# Recognizing an exposed strand on pterocarpan synthase 1

An exposed protein strand poses a double problem: a partner must replace the water on its backbone with well-aligned hydrogen bonds while also accommodating its side chains. This site on soybean (Glycine max) pterocarpan synthase 1 combined such a strand with loops bearing both oily and charged residues.

Target sequence: TYYSSLTPTLLGFREEQFTHLHFFFHDVVTGPKPSMVFIAEPNGKAKDALPFGTVVAMDDPLTVGPEQDSKLVGKAQGIYTSISQEEMGLMMVMTMAFTDGDFNGSTISVLGRNMIMSEPVREMAIVGGTGAFRFARGYAQARFYSVDFTKGDAIVEYDVFVNHY

Starting minibinder, 63 residues: DDDDDDDDDSARRKARAKKLYKEFKKKKNGGDSVVFDNDEIYELFDYFKDNGMDPTALFPFII

Modelled complex:
Amino acid sequence: TYYSSLTPTLLGFREEQFTHLHFFFHDVVTGPKPSMVFIAEPNGKAKDALPFGTVVAMDDPLTVGPEQDSKLVGKAQGIYTSISQEEMGLMMVMTMAFTDGDFNGSTISVLGRNMIMSEPVREMAIVGGTGAFRFARGYAQARFYSVDFTKGDAIVEYDVFVNHY
Amino acid sequence: DDDDDDDDDSARRKARAKKLYKEFKKKKNGGDSVVFDNDEIYELFDYFKDNGMDPTALFPFII
């Protein structure tokens, strides 16, 4: 047989923990080291807006405070794609890989609808994780800290609520 | 309990949104950075919606 039953003890589970993570996500579009790149552009010329079907790859720093030189705590790595024909709305498919503190080397996985035009607080699902966040569940809440509408750079404040073992 | 709809601030929000839009146009035409926070952004979106304008022109590249 290709499967067997396990117990939480065999997996090394601890008592359930509830963790609040708070950090700032930086989408850097301009300057010498952008943190994102367009990988699919359905119009080929529409770089000023995110037309339906646009796909962007990102490797965005996560920091303790909103300042660019604030302490780095991790990276958000993945894609976001424009998935709404009615308004500019995104699907986020990313991991947040932590490089600081108790969760160094662990990741959470985010899959979520990010309706930036209509929702001042965007809630996205935590669908899993690795390391300390194996079997994690929870949600992330994203809100703009600041947006530079000339350059396109954005700082997004994240509150992440996860339970894990 | 608390109703998040604050009707007595509606006219004030519309006036502030109009001011923010004028600031946006002035700074964009002058080549200056235009930076807004969460409250300002969504007041601008409401202004665009109320005036039949397409807010995607405001929104270059963001998450």

All structures and outcomes here were computed rather than measured, each effect reflecting how a predicted interface was rated.

At the start, binder loop residues 32–36 ran alongside target residues V147 to T150, while the binder's second and third helices covered target F144, F149 and M117. A script chose the substitutions, and each mutant was compared with the incumbent, the best design up to that point.

## 1. Y42Q/L58V/I63H

Binder Y42 lay among target M117, P120 and F144, hydrogen bonding to R122 and the backbone of I116 and E119. Binder L58 touched target F149, and the terminal I63 touched target F25, D27 and Y80.

The mutant ranked level with the start and was set aside. Q42 retained only target P120, and V58 left F149, but H63 formed hydrogen bonds with target D27, N114 and R122. Gains at the tail may have offset losses elsewhere.

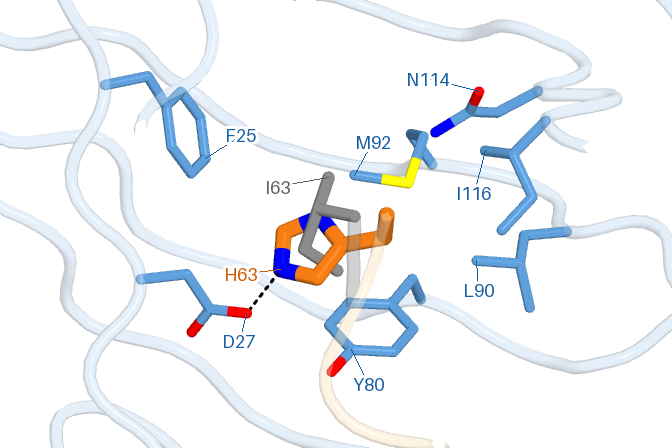
I63H near target F25, D27, Y80 and M92, with the old side chain gray, the new one orange and target residues blue. In every panel, a dashed line is a polar contact in that particular model; some don't hold up in repeat predictions, and the text doesn't count them.

## 2. V34Y/Y42I/F45V

Binder V34 bonded through its backbone to target F149 and T150. In the second helix, Y42 engaged the target's 116–120 loop and F45 leaned on its M117.

This combination underperformed in silico. No reliable placement emerged, so contacts could not explain the result. Removing two aromatic rings from one helix face may have cost packing, although the bulkier Y34 could also have interfered.

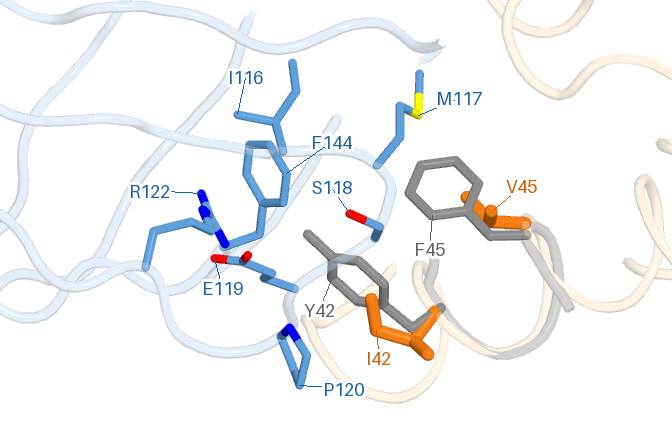
Y42I and F45V with target I116, M117, P120 and F144.

## 3. V35I/F61P

Binder V35 rested against target D148, and F61, in the tail, against target V29 and F38.

The pair came out ahead in the prediction and became the incumbent. I35 kept the same partner, whereas P61 only grazed target K47, and neighbouring binder I62 found target F38 and A49. Proline restricts the backbone and may have redirected the tail, but its effect was not separated from that of isoleucine.

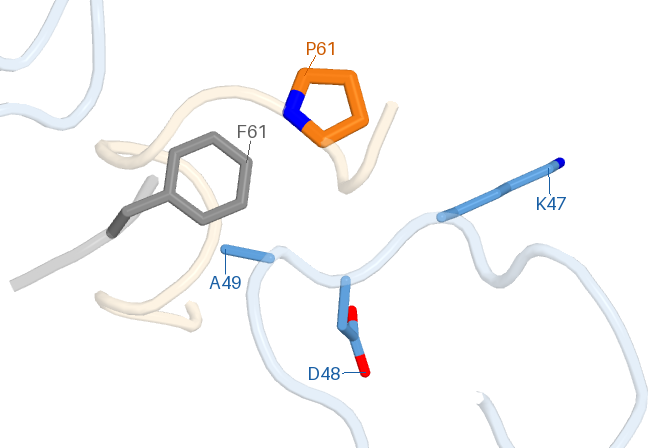
F61P beside target K47, D48 and A49, with the old binder superposed on the new pose.

## 4. T56M/F59Y/I63Q

In the binder's third helix, T56 and F59 shared target M88 and M117, with F59 also reaching A49 and F149. Binder I63 merely brushed target E41 and K45.

The mutant ranked worse. M56 added target A49, Y59 kept the same neighbours, and Q63 hydrogen bonded to target E41, G44 and K45. These richer contacts did not explain the decline, though exposed hydrogen bonds often gain little over bonds to water.

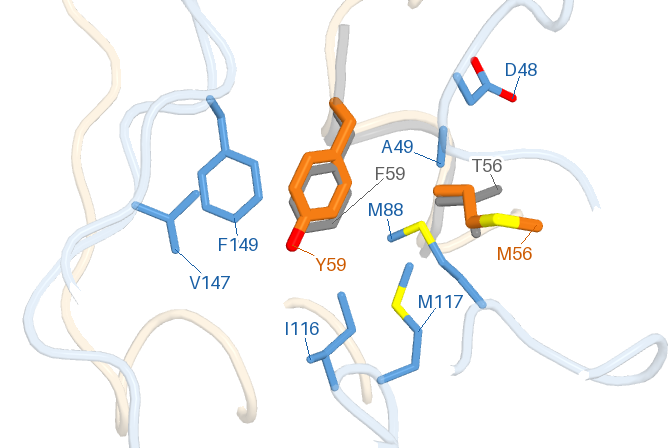
F59Y and T56M among target A49, M88, M117 and F149.

## 5. N38F/T56F/F59Y

Binder N38 touched target F144 and hydrogen bonded to its backbone, while T56 and F59 covered target M88 and M117.

The prediction put this mutant behind the incumbent. The binder shifted: F38 met target P120, R143 and Y145, F56 reached target I116 and F149, and Y59 moved toward target T150 to G152. Binder V34 lost its backbone bonds, suggesting that the added bulk was accommodated at the expense of the loop's pairing.

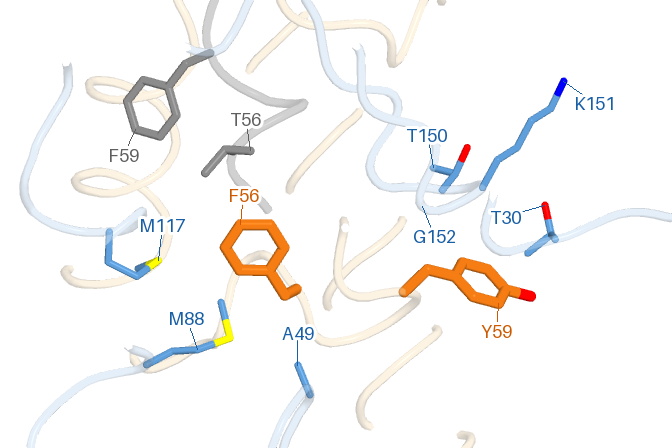
F59Y and T56F with target M88, M117, T150 and K151, the old binder overlaid on the new pose.

## 6. V34A/N38Q/P60D

Binder V34 both paired with and leaned on target F149. N38 bonded to the backbone of target F144, and P60 sat against target F149, T150 and G152.

The ranking hardly moved, and the incumbent stayed. A34 preserved the pairing, Q38 reached the backbones of target P120 and F144, and D60 made only glancing contacts. Binder K28 gained a hold on target F149 while Y42 lost some packing, changes that may have cancelled.

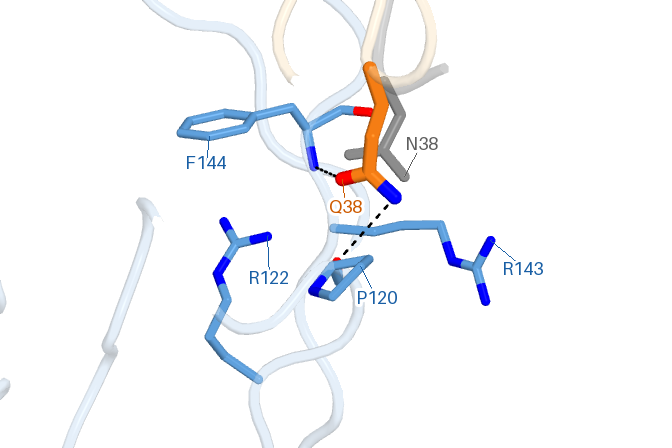
N38Q near target P120, R122, R143 and F144.

## 7. V34A/K49R/P60D

Binder V34 and P60 both adjoined target F149 and T150, and K49, in the second helix, hydrogen bonded to the backbone of target M117.

This mutant outperformed the incumbent in silico and replaced it. A34 and R49 preserved their predecessors' hydrogen bonds, while D60 skirted target K47 to A49. Binder K28 again reached target F149, perhaps because alanine left it room. Since mutant 6 shared V34A/P60D, the advantage over it presumably came from introducing arginine, retaining N38, or both.

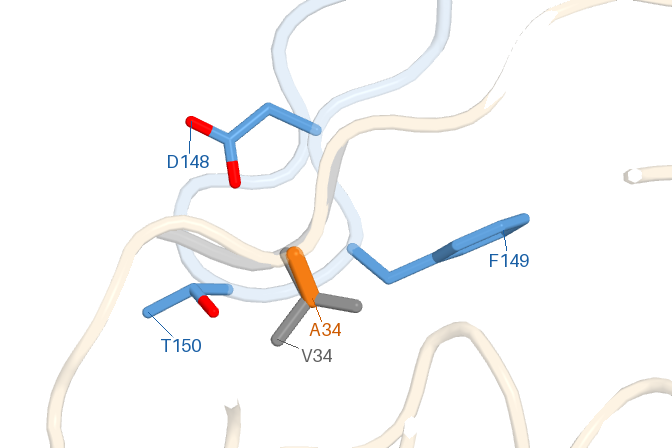
V34A alongside target D148, F149 and T150.

## 8. D9E

Binder D9, in the first helix, had no persistent contact with the target.

The result was effectively a tie, and aspartate was kept. E9 also stayed clear of the target. Although some contacts shifted elsewhere, lengthening a remote side chain without changing its charge apparently mattered little.

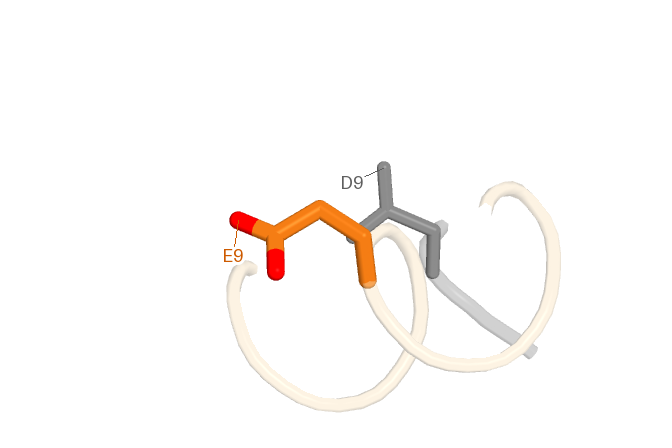
D9E, with no target residue close enough to be drawn.

## 9. N38F/Y42Q/L58A

Binder N38 hydrogen bonded to the target backbone at P120 and F144, and Y42 did so at I116 and E119. Binder L58 helped cover target F149.

The mutant ranked far worse. F38 again lay against target P120 and R143, Q42 touched only target P120, and A58 scarcely reached F149. Binder F24 and K28 also let go of that ring, although Y21 moved in. Disturbing the polar anchors and hydrophobic cover together probably did the damage, but no substitution could be singled out.

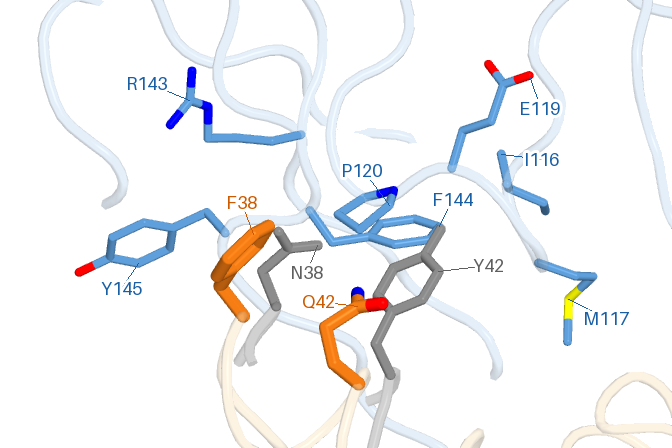
Y42Q and N38F with target M117, P120, R143, F144 and Y145.

## 10. F45L

Binder F45 lay against the side chain of target M117.

Neither design came out clearly ahead, so phenylalanine remained. L45 touched the same methionine, suggesting that this flexible, nonpolar partner could accept an aliphatic side chain as readily as a ring.

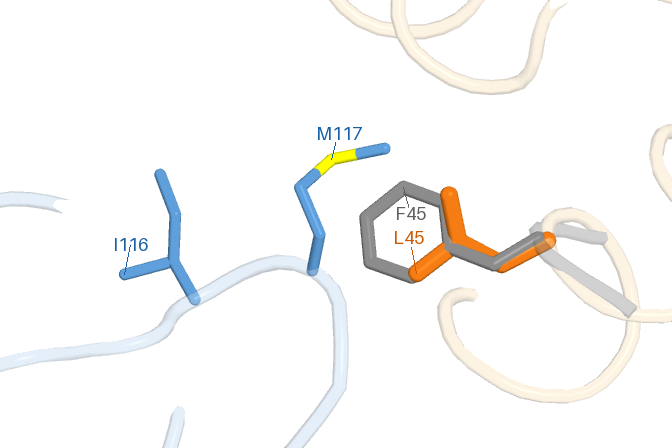
F45L next to target I116 and M117.

## 11. F24L/D37N/N38D

Binder F24 reached target F149 from the first helix, D37 skimmed target Y145 and S146, and N38 bonded to the backbones of target P120 and F144.

Ranking slightly better, the mutant became the incumbent. L24 kept target F149, now joined by binder L44, and N37 remained peripheral. D38 still touched target F144 but lost the hydrogen bonds, as expected of a carboxylate, which cannot donate them. Aspartate often stabilizes the start of a helix, which, along with the repacking, might have compensated.

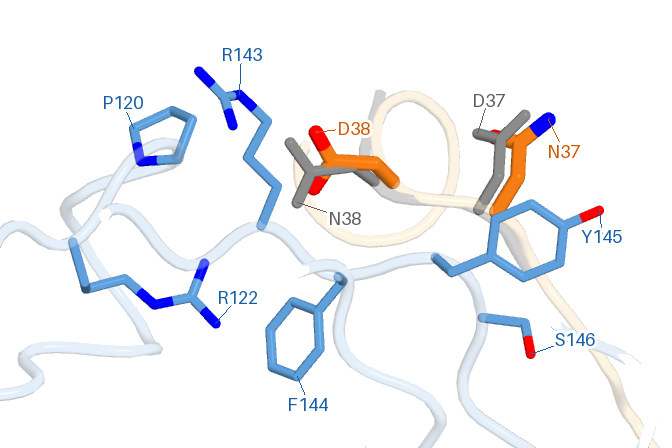
N38D and D37N near target P120, R122 and R143 to S146.

## 12. Y42S/L44M/R49V

All three positions lay in the binder's second helix. Y42 and R49 hydrogen bonded to the backbone of the target's 116–120 loop, and L44 touched target F149.

The mutant came out far behind, and the prediction settled on no trustworthy arrangement. Serine is short and valine's side chain cannot hydrogen bond, so both links to the loop may have failed together, though a contribution from M44 could not be excluded.

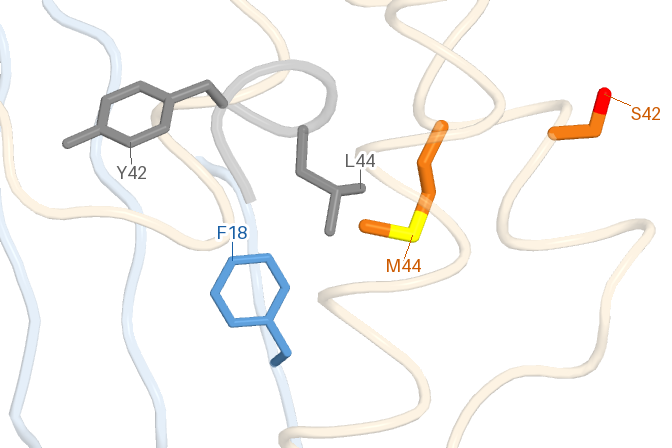
Y42S and L44M with target F18, the old binder superposed on the new pose.

## 13. F36Y

Binder F36 paired its backbone with target V147 and laid its ring against target F149.

Tyrosine narrowly outperformed phenylalanine in silico and was carried forward. Y36 kept both interactions, and its hydroxyl found no evident target partner, so the contacts left the small gain unexplained.

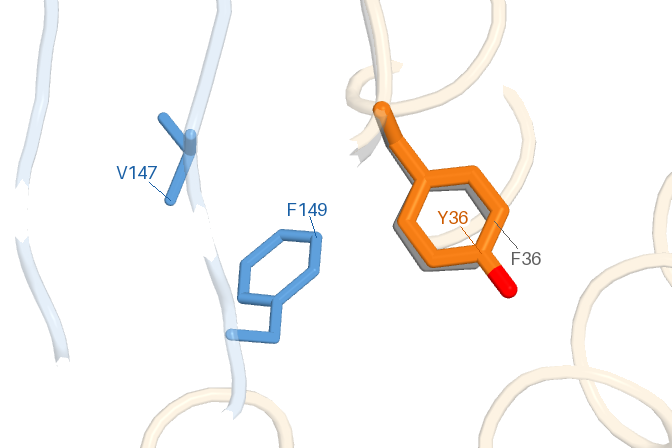
F36Y beside target V147 and F149.

## 14. K14R/Y36F/I63H

Binder Y36 engaged target V147 and F149, whereas K14 and I63 had no lasting target contacts.

The mutant ranked worse than the incumbent. F36 kept the same partners, and R14 and H63 remained free, but binder K28 lost its bond to the backbone of target F149. Reversing F36Y plausibly accounted for part of the decline.

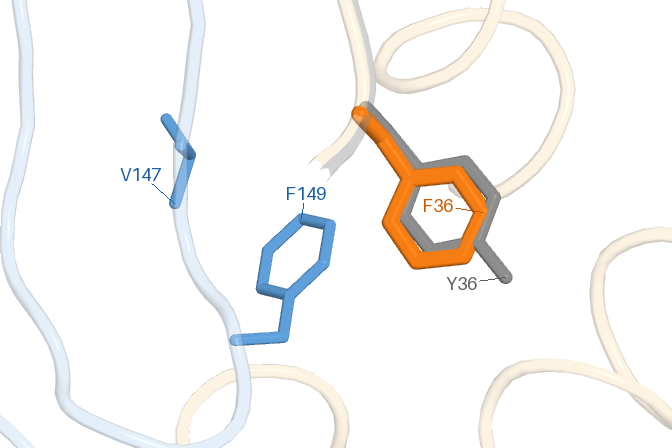
Y36F beside target V147 and F149.

## 15. Y42Q

Binder Y42 hydrogen bonded to the backbones of target I116 and E119 and rested on E119, P120 and F144.

The ranking was essentially unchanged, and the incumbent stood. Q42 touched only target P120, so the tyrosine's extensive contacts apparently overstated its contribution. By inference, the steep fall of mutant 9 involved its other substitutions, alone or in concert with Y42Q.

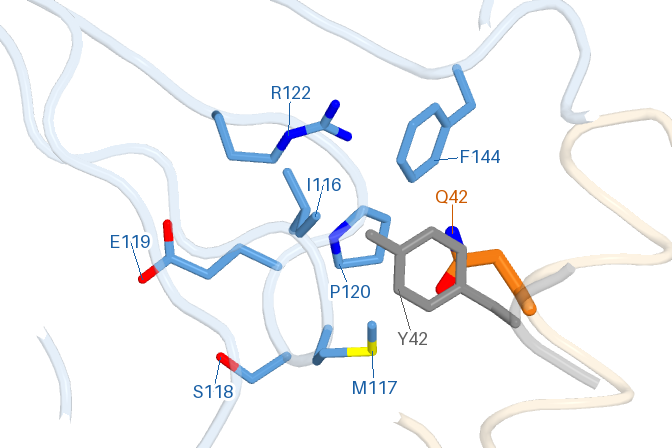
Y42Q among target I116, E119, P120 and F144.

## What the site favored

The best design was mutant 13, carrying F24L/V34A/V35I/F36Y/D37N/N38D/K49R/P60D/F61P. It ranked far better than the start, and its interface was predicted with moderate confidence.

Final sequence: DDDDDDDDDSARRKARAKKLYKELKKKKNGGDSAIYNDDEIYELFDYFRDNGMDPTALFDPII

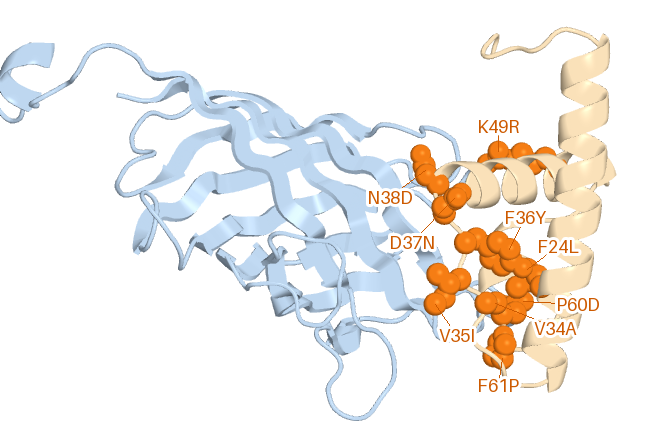
The final complex, with the target pale blue, the binder pale orange and side chains that differ from the start as orange spheres.

The predictions favored a binder loop whose backbone, at positions 34 and 36, paired with target F149 and V147. Alanine sufficed at 34, and tyrosine had a slight edge at 36. Around target F149, they favored a largely nonpolar enclosure of binder L24, Y36, I41, L44, L58 and F59, with K28 adding a hydrogen bond to the target backbone.

A second patch centered on target M117, where binder position 45 accepted phenylalanine or leucine and a long donor, R49, reached the backbone. Near target P120 and F144, small polar residues suited binder position 38, and either tyrosine or glutamine served at 42. The tail's shifting contacts were a poor guide to rank.

The predictions disfavored combinations that put phenylalanine at 38, enlarged 56 and 59 together, or shortened 42 along with 45 or 49. These warnings applied to the combinations, since their members were mostly untested alone.